User: The target is a methyltransferase domain from Gammaproteobacteria: MTTEFYYSTNISFYNEHADDLAAQYLSKSFEEVHASWLPHLNSILNPSSVKPALASHRLPEASLLANKLSEQNAKLRFLDIGAGVGRDVKYLAELDTEKQAVEVYAVEPAQGLAALGQKFTQDLNVTWLDDALPALVKVTSLDSRFDLTLLSAIWMHIPIQERADSIRTLAKLLAPNGKLVITLRHGPCNDERQMFQVSDKELECLAESVGLTVIDTTANETDKLGRAEVYWQTLVLVHASVSTASMRSLGE

The starting design is a 65-residue minibinder: MPTEEDLDELRRRMREVGEYNRRYGLRYDEDDYVRVVADIVNEMGLDIESVADYLEELVELARAA

Folding the sequences together gives this model.
Amino acid sequence: MTTEFYYSTNISFYNEHADDLAAQYLSKSFEEVHASWLPHLNSILNPSSVKPALASHRLPEASLLANKLSEQNAKLRFLDIGAGVGRDVKYLAELDTEKQAVEVYAVEPAQGLAALGQKFTQDLNVTWLDDALPALVKVTSLDSRFDLTLLSAIWMHIPIQERADSIRTLAKLLAPNGKLVITLRHGPCNDERQMFQVSDKELECLAESVGLTVIDTTANETDKLGRAEVYWQTLVLVHASVSTASMRSLGE
Amino acid sequence: MPTEEDLDELRRRMREVGEYNRRYGLRYDEDDYVRVVADIVNEMGLDIESVADYLEELVELARAA
Repeated sequence: MTTEFYYSTNISFYNEHADDLAAQYLSKSFEEVHASWLPHLNSILNPSSVKPALASHRLPEASLLANKLSEQNAKLRFLDIGAGVGRDVKYLAELDTEKQAVEVYAVEPAQGLAALGQKFTQDLNVTWLDDALPALVKVTSLDSRFDLTLLSAIWMHIPIQERADSIRTLAKLLAPNGKLVITLRHGPCNDERQMFQVSDKELECLAESVGLTVIDTTANETDKLGRAEVYWQTLVLVHASVSTASMRSLGE
Repeated sequence: MPTEEDLDELRRRMREVGEYNRRYGLRYDEDDYVRVVADIVNEMGLDIESVADYLEELVELARAA
């Protein structure tokens, strides 16, 4: 089966069932679903160093580069791949405040879900993109790096032969201090959706091949929608060269 | 104020980032490298203002690697 066939089949399912899926997905809060990695999000929002101030109050004497540092620290970019109906996107976009600018980019190829999500987030700083792994052509054309990339319930839809290219694309889009969060769905699918087996060990090996390292793996979590045979893991990945992941968050 | 040892560590760390990026085909622009400098300086417990005069050199070390 080709990538186009799997996209067509799953996208048709998601579009056909968009309203029912929206009700199901929105029945659980972001915090409820993502509790296990929420400390990593908080670390992005509140770096361990209190006030890593730039020389912005001395702009006439600061270099152009120092001024760029002040600008970068004022804005975070978040990417949600497979944004669905926008539950997670809405939460992330609402983190945008006067003190901390946040831009959210929502990738959703299923237009039925995306239409609901666009309406749900219409007053928020969210850019919706019809795009897909492994290439993420539209995301890549933005020439942006992301401080958080979230793949919630997406990895099981990626055929095994496309995962290496997918993780490579994700690594290239990840900011130097960014965090890539991937949830793994284990268990059978009892409907028309095509799902492939997932493995935390496979994902860890793929990540290492592109210079990423896993800094957190959650224990198996029961399914929040009550499906008894379904369980979840969350992996948090960073660039292995990034000192912040190995030294700040681990209390070194 | 950074010591000579602090500056030597910054230079070493920036070269390592450059070598990492080349190895894995990562193409950072200037803003990306500036972000890297800020993170390393913060980890070392230094004030970013104290290294402002060295930023251009530090970024170029990573690019040259």

Where do they meet?

Model: The binder's second helix lies across target Arg145, Asp147, Pro176 and Asn177 and, with the third, meets the target helix bearing Leu65, Lys68 and Leu69. Its first helix and the following loop reach target Lys172, Gly211 and His239. All structures and binding effects here are computed, so experiments might show otherwise. Each variant is built on, and compared with, the best design so far, the baseline.

User: Binder Arg35 forms a salt bridge with target Asp147 and hydrogen-bonds to Gln72 and Asn177, while binder Glu43 hydrogen-bonds to target Ser243. Would R35E/E43K make the complex more or less stable?

Model: Less stable, by prediction, and the binder cannot be placed reliably. Glutamate facing target Asp147 could be repelled, though the two charge reversals cannot be judged separately.

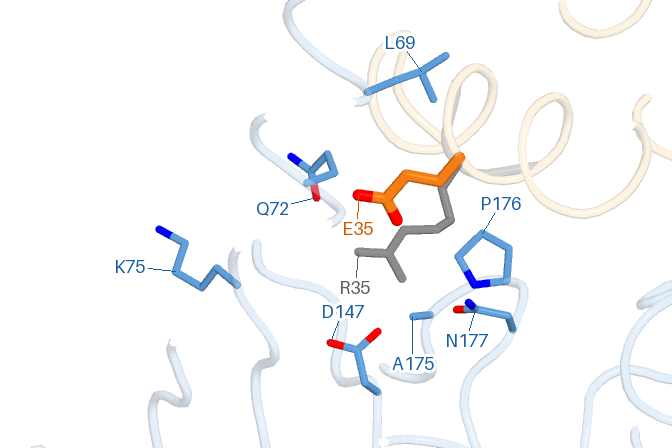
R35E overlaid on the earlier pose, with the old side chain gray, the new one orange, and target residues including Gln72, Asp147 and Asn177 blue. Each close-up shows one of several predicted models, with close polar atoms joined by dashes; only those that persist from model to model count as bonds in the text.

User: Binder Tyr20 hydrogen-bonds to target His239 and the Gly211 backbone, and rests against Ser241. After Y20K, is binding more or less avid?

Model: Apparently neither; predicted binding looks unchanged, and the baseline stays. Lysine keeps only the contact with target Ser241, suggesting that the tyrosine's hydrogen bonds add little net benefit here.

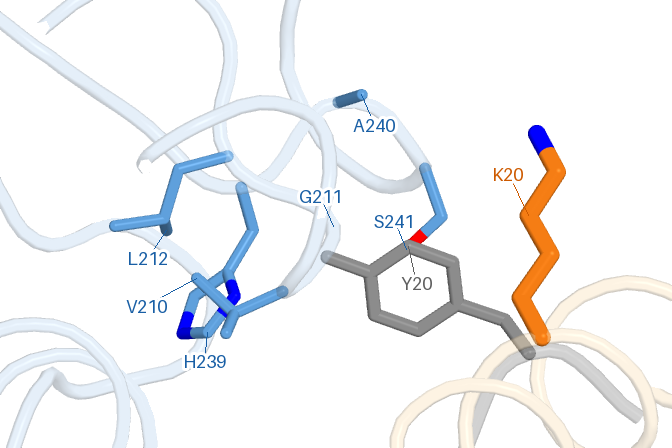
Y20K beside target Gly211, His239 and Ser241.

User: Binder Val34 touches target Leu69. Does V34A impair binding?

Model: No, it improves predicted binding and becomes the baseline. Alanine touches both target Lys68 and Leu69. Binder Asp32 gains contact with target Pro176, while binder Glu30 loses its salt bridge to target Lys68. Being smaller and better suited to a helix than valine, alanine may let the second helix settle more comfortably.

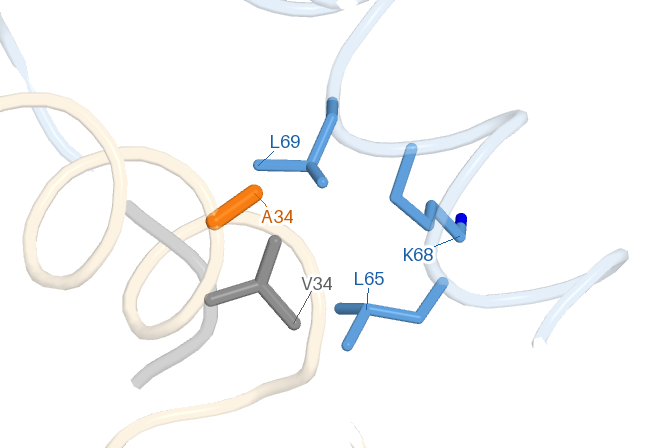
V34A beside target Leu65, Lys68 and Leu69.

User: Binder Glu49, in the third helix, grazes target Ala55 and His57. Is E49F likely to gain or lose affinity?

Model: It is predicted to lose a great deal. The ring lies against target Leu54, His57 and Leu59, and binder Leu55 gains contact with target Ala66. These added contacts do not explain the loss.

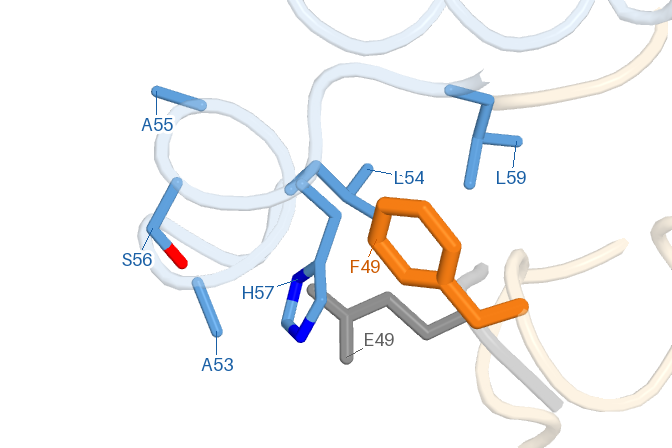
E49F beside target Leu54, His57 and Leu59.

User: Binder Asp32 forms a salt bridge with target Arg145 and touches Pro176. Suppose D32Q is introduced. What happens to binding?

Model: It is expected to weaken sharply, with no dependable bound arrangement. Glutamine is longer and neutral, so the likely cost is the charge pairing with target Arg145.

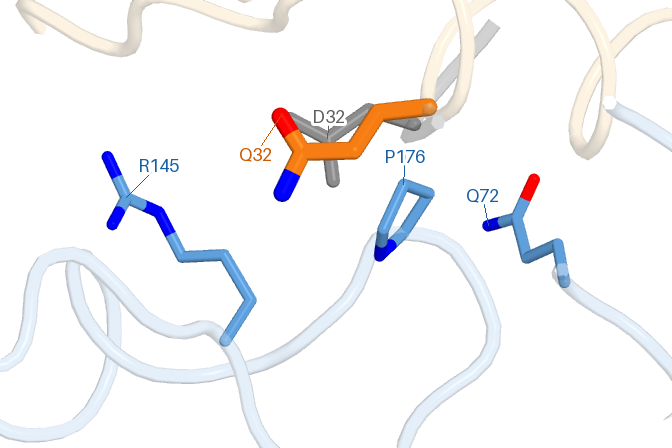
D32Q beside target Gln72, Arg145 and Pro176.

User: Binder Asn21 and Ala38, in the first and second helices, make no lasting target contact. How does N21D/A38K stack up against the baseline?

Model: Ahead of it in predicted binding, so both mutations carry forward. Binder Lys38 reaches target Asn73, while binder Asp21 has no consistent partner. The binder shifts: its Arg13 meets target Met247, its Tyr20 meets target Val242, and its Leu26 backbone hydrogen-bonds to target Arg145. Its Asp32 and Ala34 leave target Pro176 and Lys68, respectively, and its Arg35 is no longer near the like-charged target Arg77. This reseating may explain the gain, but neither mutation can be credited alone.

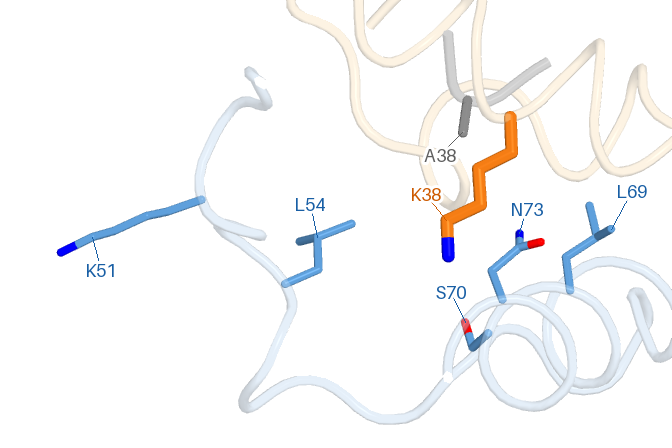
A38K beside target Leu69, Ser70 and Asn73.

User: Binder Leu46, in a loop, has no regular target partner, while binder Leu55, in the third helix, nestles against target Leu65, Ala66 and Leu69. Would L46Y/L55K make the complex more or less stable?

Model: Much less stable, as modelled. The binder sits differently, and neither new side chain holds a target contact. Lysine probably suits that hydrophobic patch poorly, since burying a charge is costly, though the tyrosine may contribute.

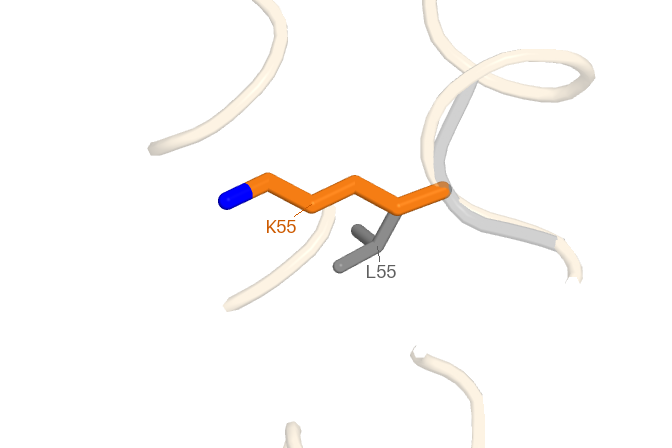
L55K, with the old binder overlaid on the new pose and no target residue near enough to draw.

User: Binder Val36 sits against target Pro176 and Val242, and binder Glu56 brushes target Leu65. After V36L/E56D, is binding more or less avid?

Model: Less avid, the prediction suggests. Leucine keeps the same partners, and aspartate skims target Ser63 and Leu65. The contacts offer no clear cause; leucine may be too bulky there.

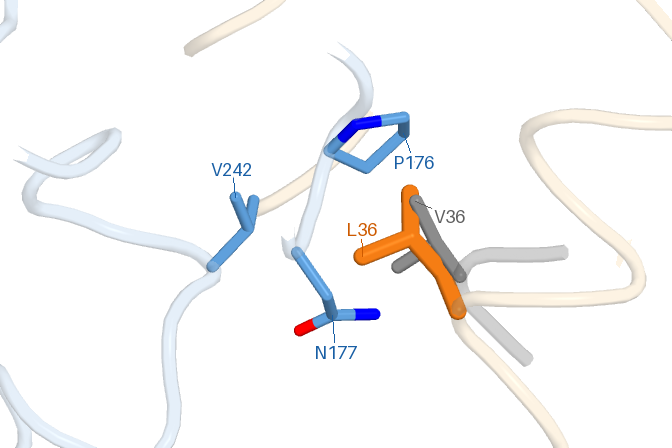
V36L beside target Pro176, Asn177 and Val242.

User: Binder Arg35 pairs with target Asp147, and binder Ile48 leans on target Leu69. Does R35M/I48W impair binding?

Model: Yes, predicted binding is severely impaired, and no convincing placement emerges. Methionine cannot form the salt bridge, and tryptophan may crowd its surroundings. Either or both could be responsible.

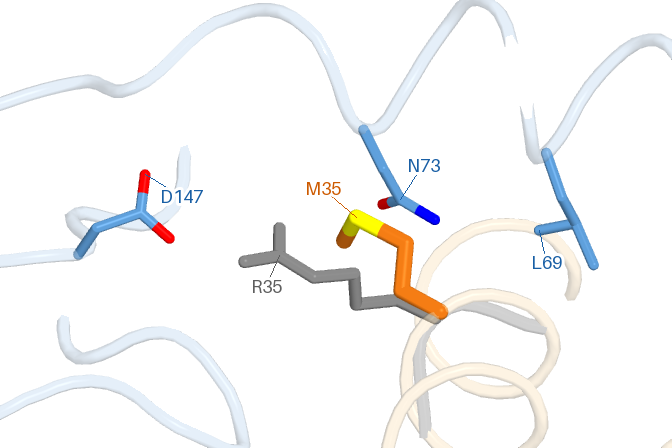
R35M overlaid on the earlier pose, beside target Leu69, Asn73 and Asp147.

User: Binder Ile48 contacts target Leu69, while binder Glu49 now only skims target Leu54 and Arg58. Is I48T/E49A likely to gain or lose affinity?

Model: Likely neither; computed affinity holds, and the baseline stays. Threonine just reaches target Leu69, and alanine has no lasting contact. Neither original side chain seems essential at this end of the third helix.

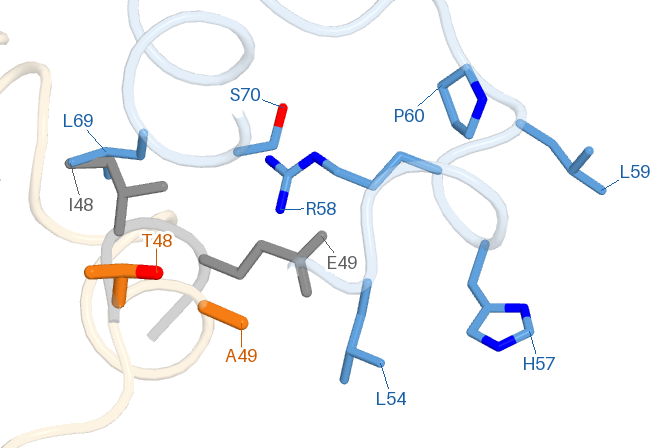
I48T/E49A beside target Leu54, Arg58 and Leu69.

User: Suppose E49F goes into this baseline, replacing that glutamate's faint contact with target Leu54 and Arg58. What happens?

Model: Little change in predicted binding, so it is not kept. The ring meets target Ser56, Ala66, Asn67 and Ser70, and binder Lys38 hydrogen-bonds to the target Leu69 backbone. The same mutation fares far worse before N21D/A38K, so its effect probably depends on how the binder sits.

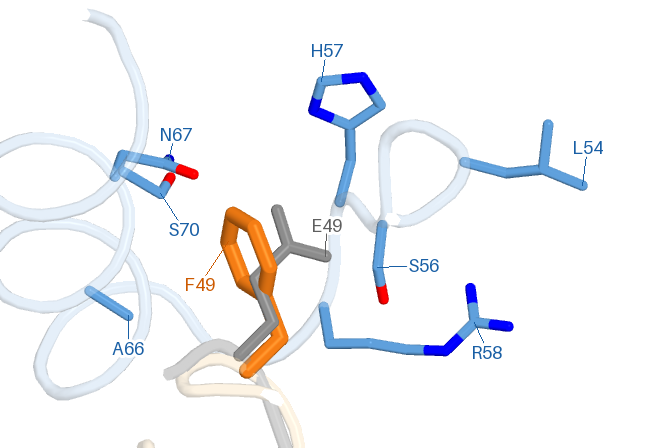
E49F beside target Ser56, Ala66, Asn67 and Ser70.

User: Binder Val36 touches target Pro176 and Val242, and binder Lys38 touches target Asn73. How does V36W/K38Y compare with the baseline?

Model: Behind it in modelled binding. Both rings keep those partners, and tryptophan adds target His239. Binder Ala34 gains target Leu65, and binder Arg35 gains target Pro176 and Asn177. However, binder Tyr20, Leu26 and Tyr28 lose target Val242, His239 and Pro176, respectively. Bulk at binder position 36 may displace neighbors, which fits V36L/E56D, though neither variant isolates it.

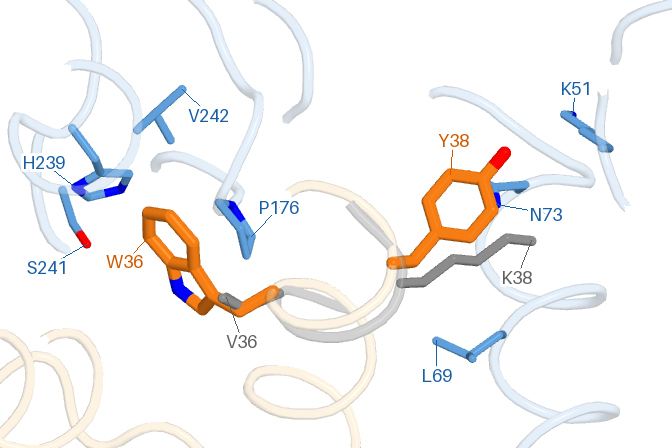
V36W/K38Y beside target Asn73, Pro176, His239 and Val242.

User: Binder Arg27, in the loop, hydrogen-bonds through its backbone to target Arg145, and binder Asp39 touches target Asn177. Would R27G/D39N make the complex more or less stable?

Model: More stable, by prediction, making this the new baseline. Both contacts persist, and binder Tyr28 gains target Val242. A backbone bond needs no side chain, and glycine may ease the loop's turn, while asparagine removes a charge at the interface with little change in shape. Their separate contributions are unknown.

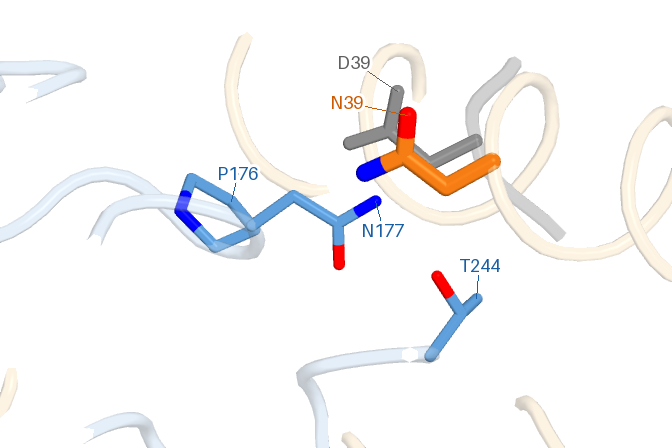
D39N beside target Pro176, Asn177 and Thr244.

User: Binder Tyr24, in the first helix, covers target Val210 and Gly211. After Y24L, is binding more or less avid?

Model: Less avid, it seems from the prediction. Leucine reaches only target Val210. Binder Tyr20 loses a hydrogen bond to the target Ala240 backbone, and binder Tyr28 leaves target Val242. A flat ring probably covers the surface around a glycine better than a branched chain can.

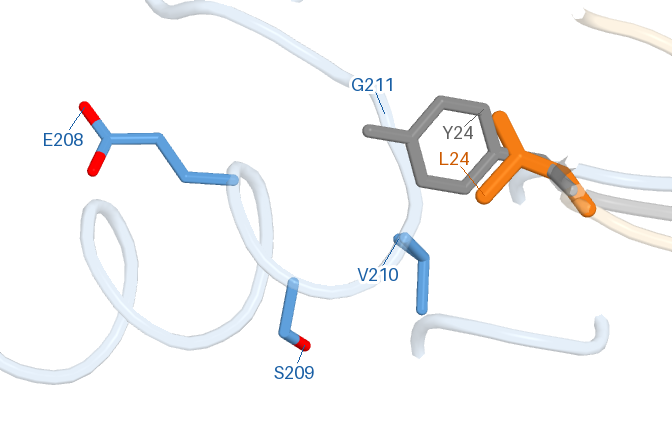
Y24L beside target Ser209, Val210 and Gly211.

User: Binder Leu26 lies against target Lys172 and His239, and its backbone hydrogen-bonds to target Arg145. Does L26E impair binding?

Model: Yes, predicted binding is greatly impaired, and the binder's position becomes uncertain. Despite the nearby positive charges, this spot seems to favor nonpolar packing, perhaps along the lysine's hydrocarbon stem and the histidine ring.

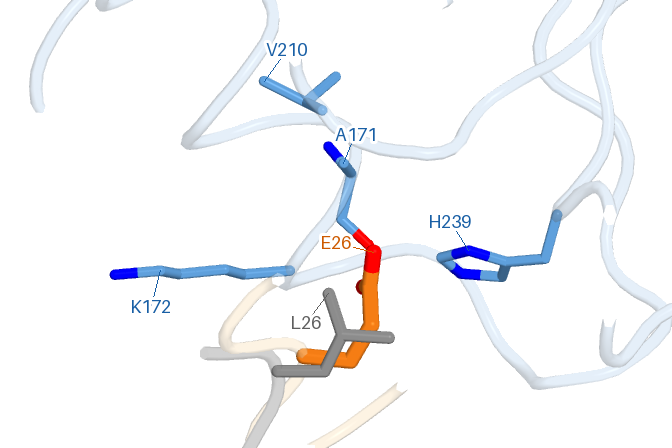
L26E overlaid on the earlier pose, beside target Lys172, Val210 and His239.

User: Binder Asn39 rests on target Asn177. Is N39T likely to gain or lose affinity?

Model: Likely neither; affinity is expected to hold, and asparagine stays. Threonine contacts target Val242 instead, which binder Tyr20 and Tyr28 lose, while binder Asp32 regains target Pro176. These exchanges may roughly cancel.

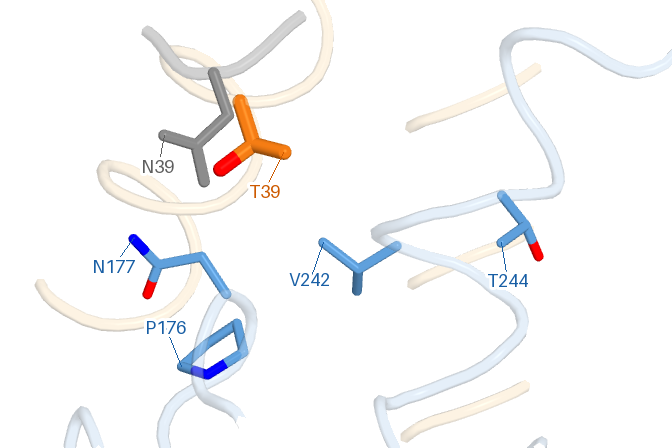
N39T beside target Pro176, Asn177 and Val242.

User: Binder Glu30, early in the second helix, touches target Leu65. What would E30W do to binding?

Model: Probably very little, according to the prediction, so the baseline stands. Tryptophan finds no stable partner, while binder Glu49 and Ala52 pick up target Ala66 and Ala62, respectively. The glutamate's contact appears dispensable.

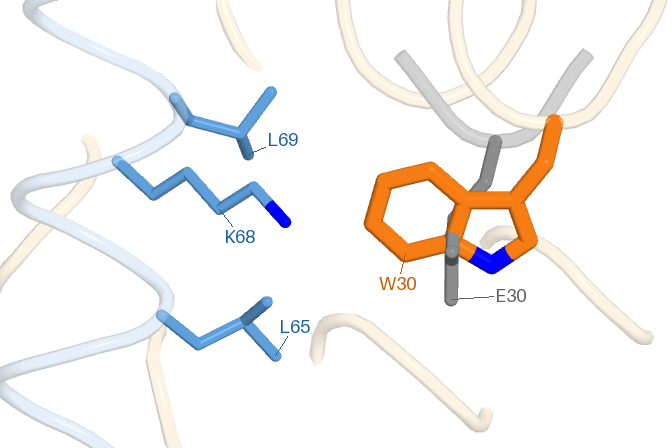
E30W beside target Leu65, Lys68 and Leu69.

User: Binder Arg35 pairs with target Asp147 and hydrogen-bonds to Asn73, while binder Asn39 touches target Asn177. How does R35E/N39E stack up?

Model: Far behind the baseline in predicted binding, with no well-defined bound position. Trading the salt bridge for repulsion is a plausible cause. Every variant replacing binder Arg35 falls behind, although each carries another mutation too.

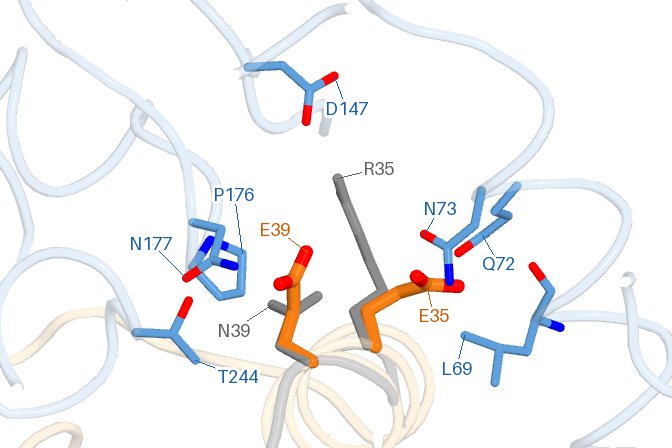
R35E/N39E overlaid on the earlier pose, beside target Asn73, Asp147 and Asn177.

User: Which design is best overall?

Model: The one carrying N21D/R27G/V34A/A38K/D39N, which has a confidently modelled interface and is predicted to bind far better than the start. Its sequence is: MPTEEDLDELRRRMREVGEYDRRYGLGYDEDDYARVVKNIVNEMGLDIESVADYLEELVELARAA

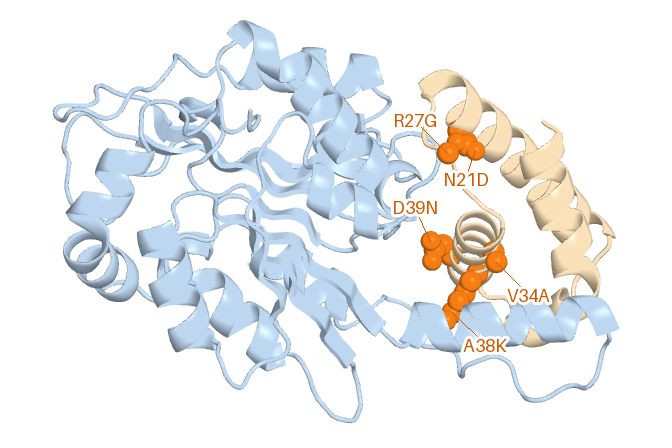
The whole final complex, with the target pale blue, the binder pale orange and side chains that differ from the start as orange spheres.

User: What does this target want from a binder?

Model: The predictions favor complementary charges on the second helix: binder Asp32 against target Arg145 and, less directly shown, binder Arg35 against target Asp147. Nearby they favor nonpolar binder Leu26 against target Lys172 and His239, and aromatic binder Tyr24 over target Val210 and Gly211. Paired mutations also point to hydrophobic binder Leu55 on the target's Leu65 patch and compact binder Val36 against target Pro176 and Val242.

Elsewhere on the binder, they favor a small alanine at position 34, Asp21 together with Lys38, and Gly27 together with Asn39. Positions 20, 30 and 39 tolerate the single substitutions tried, while position 49 depends on context. They weigh against neutralizing or reversing the charges at 32 and 35, placing charge at 26 or 55, and adding bulk at 36, even when the larger residue touches more of the target.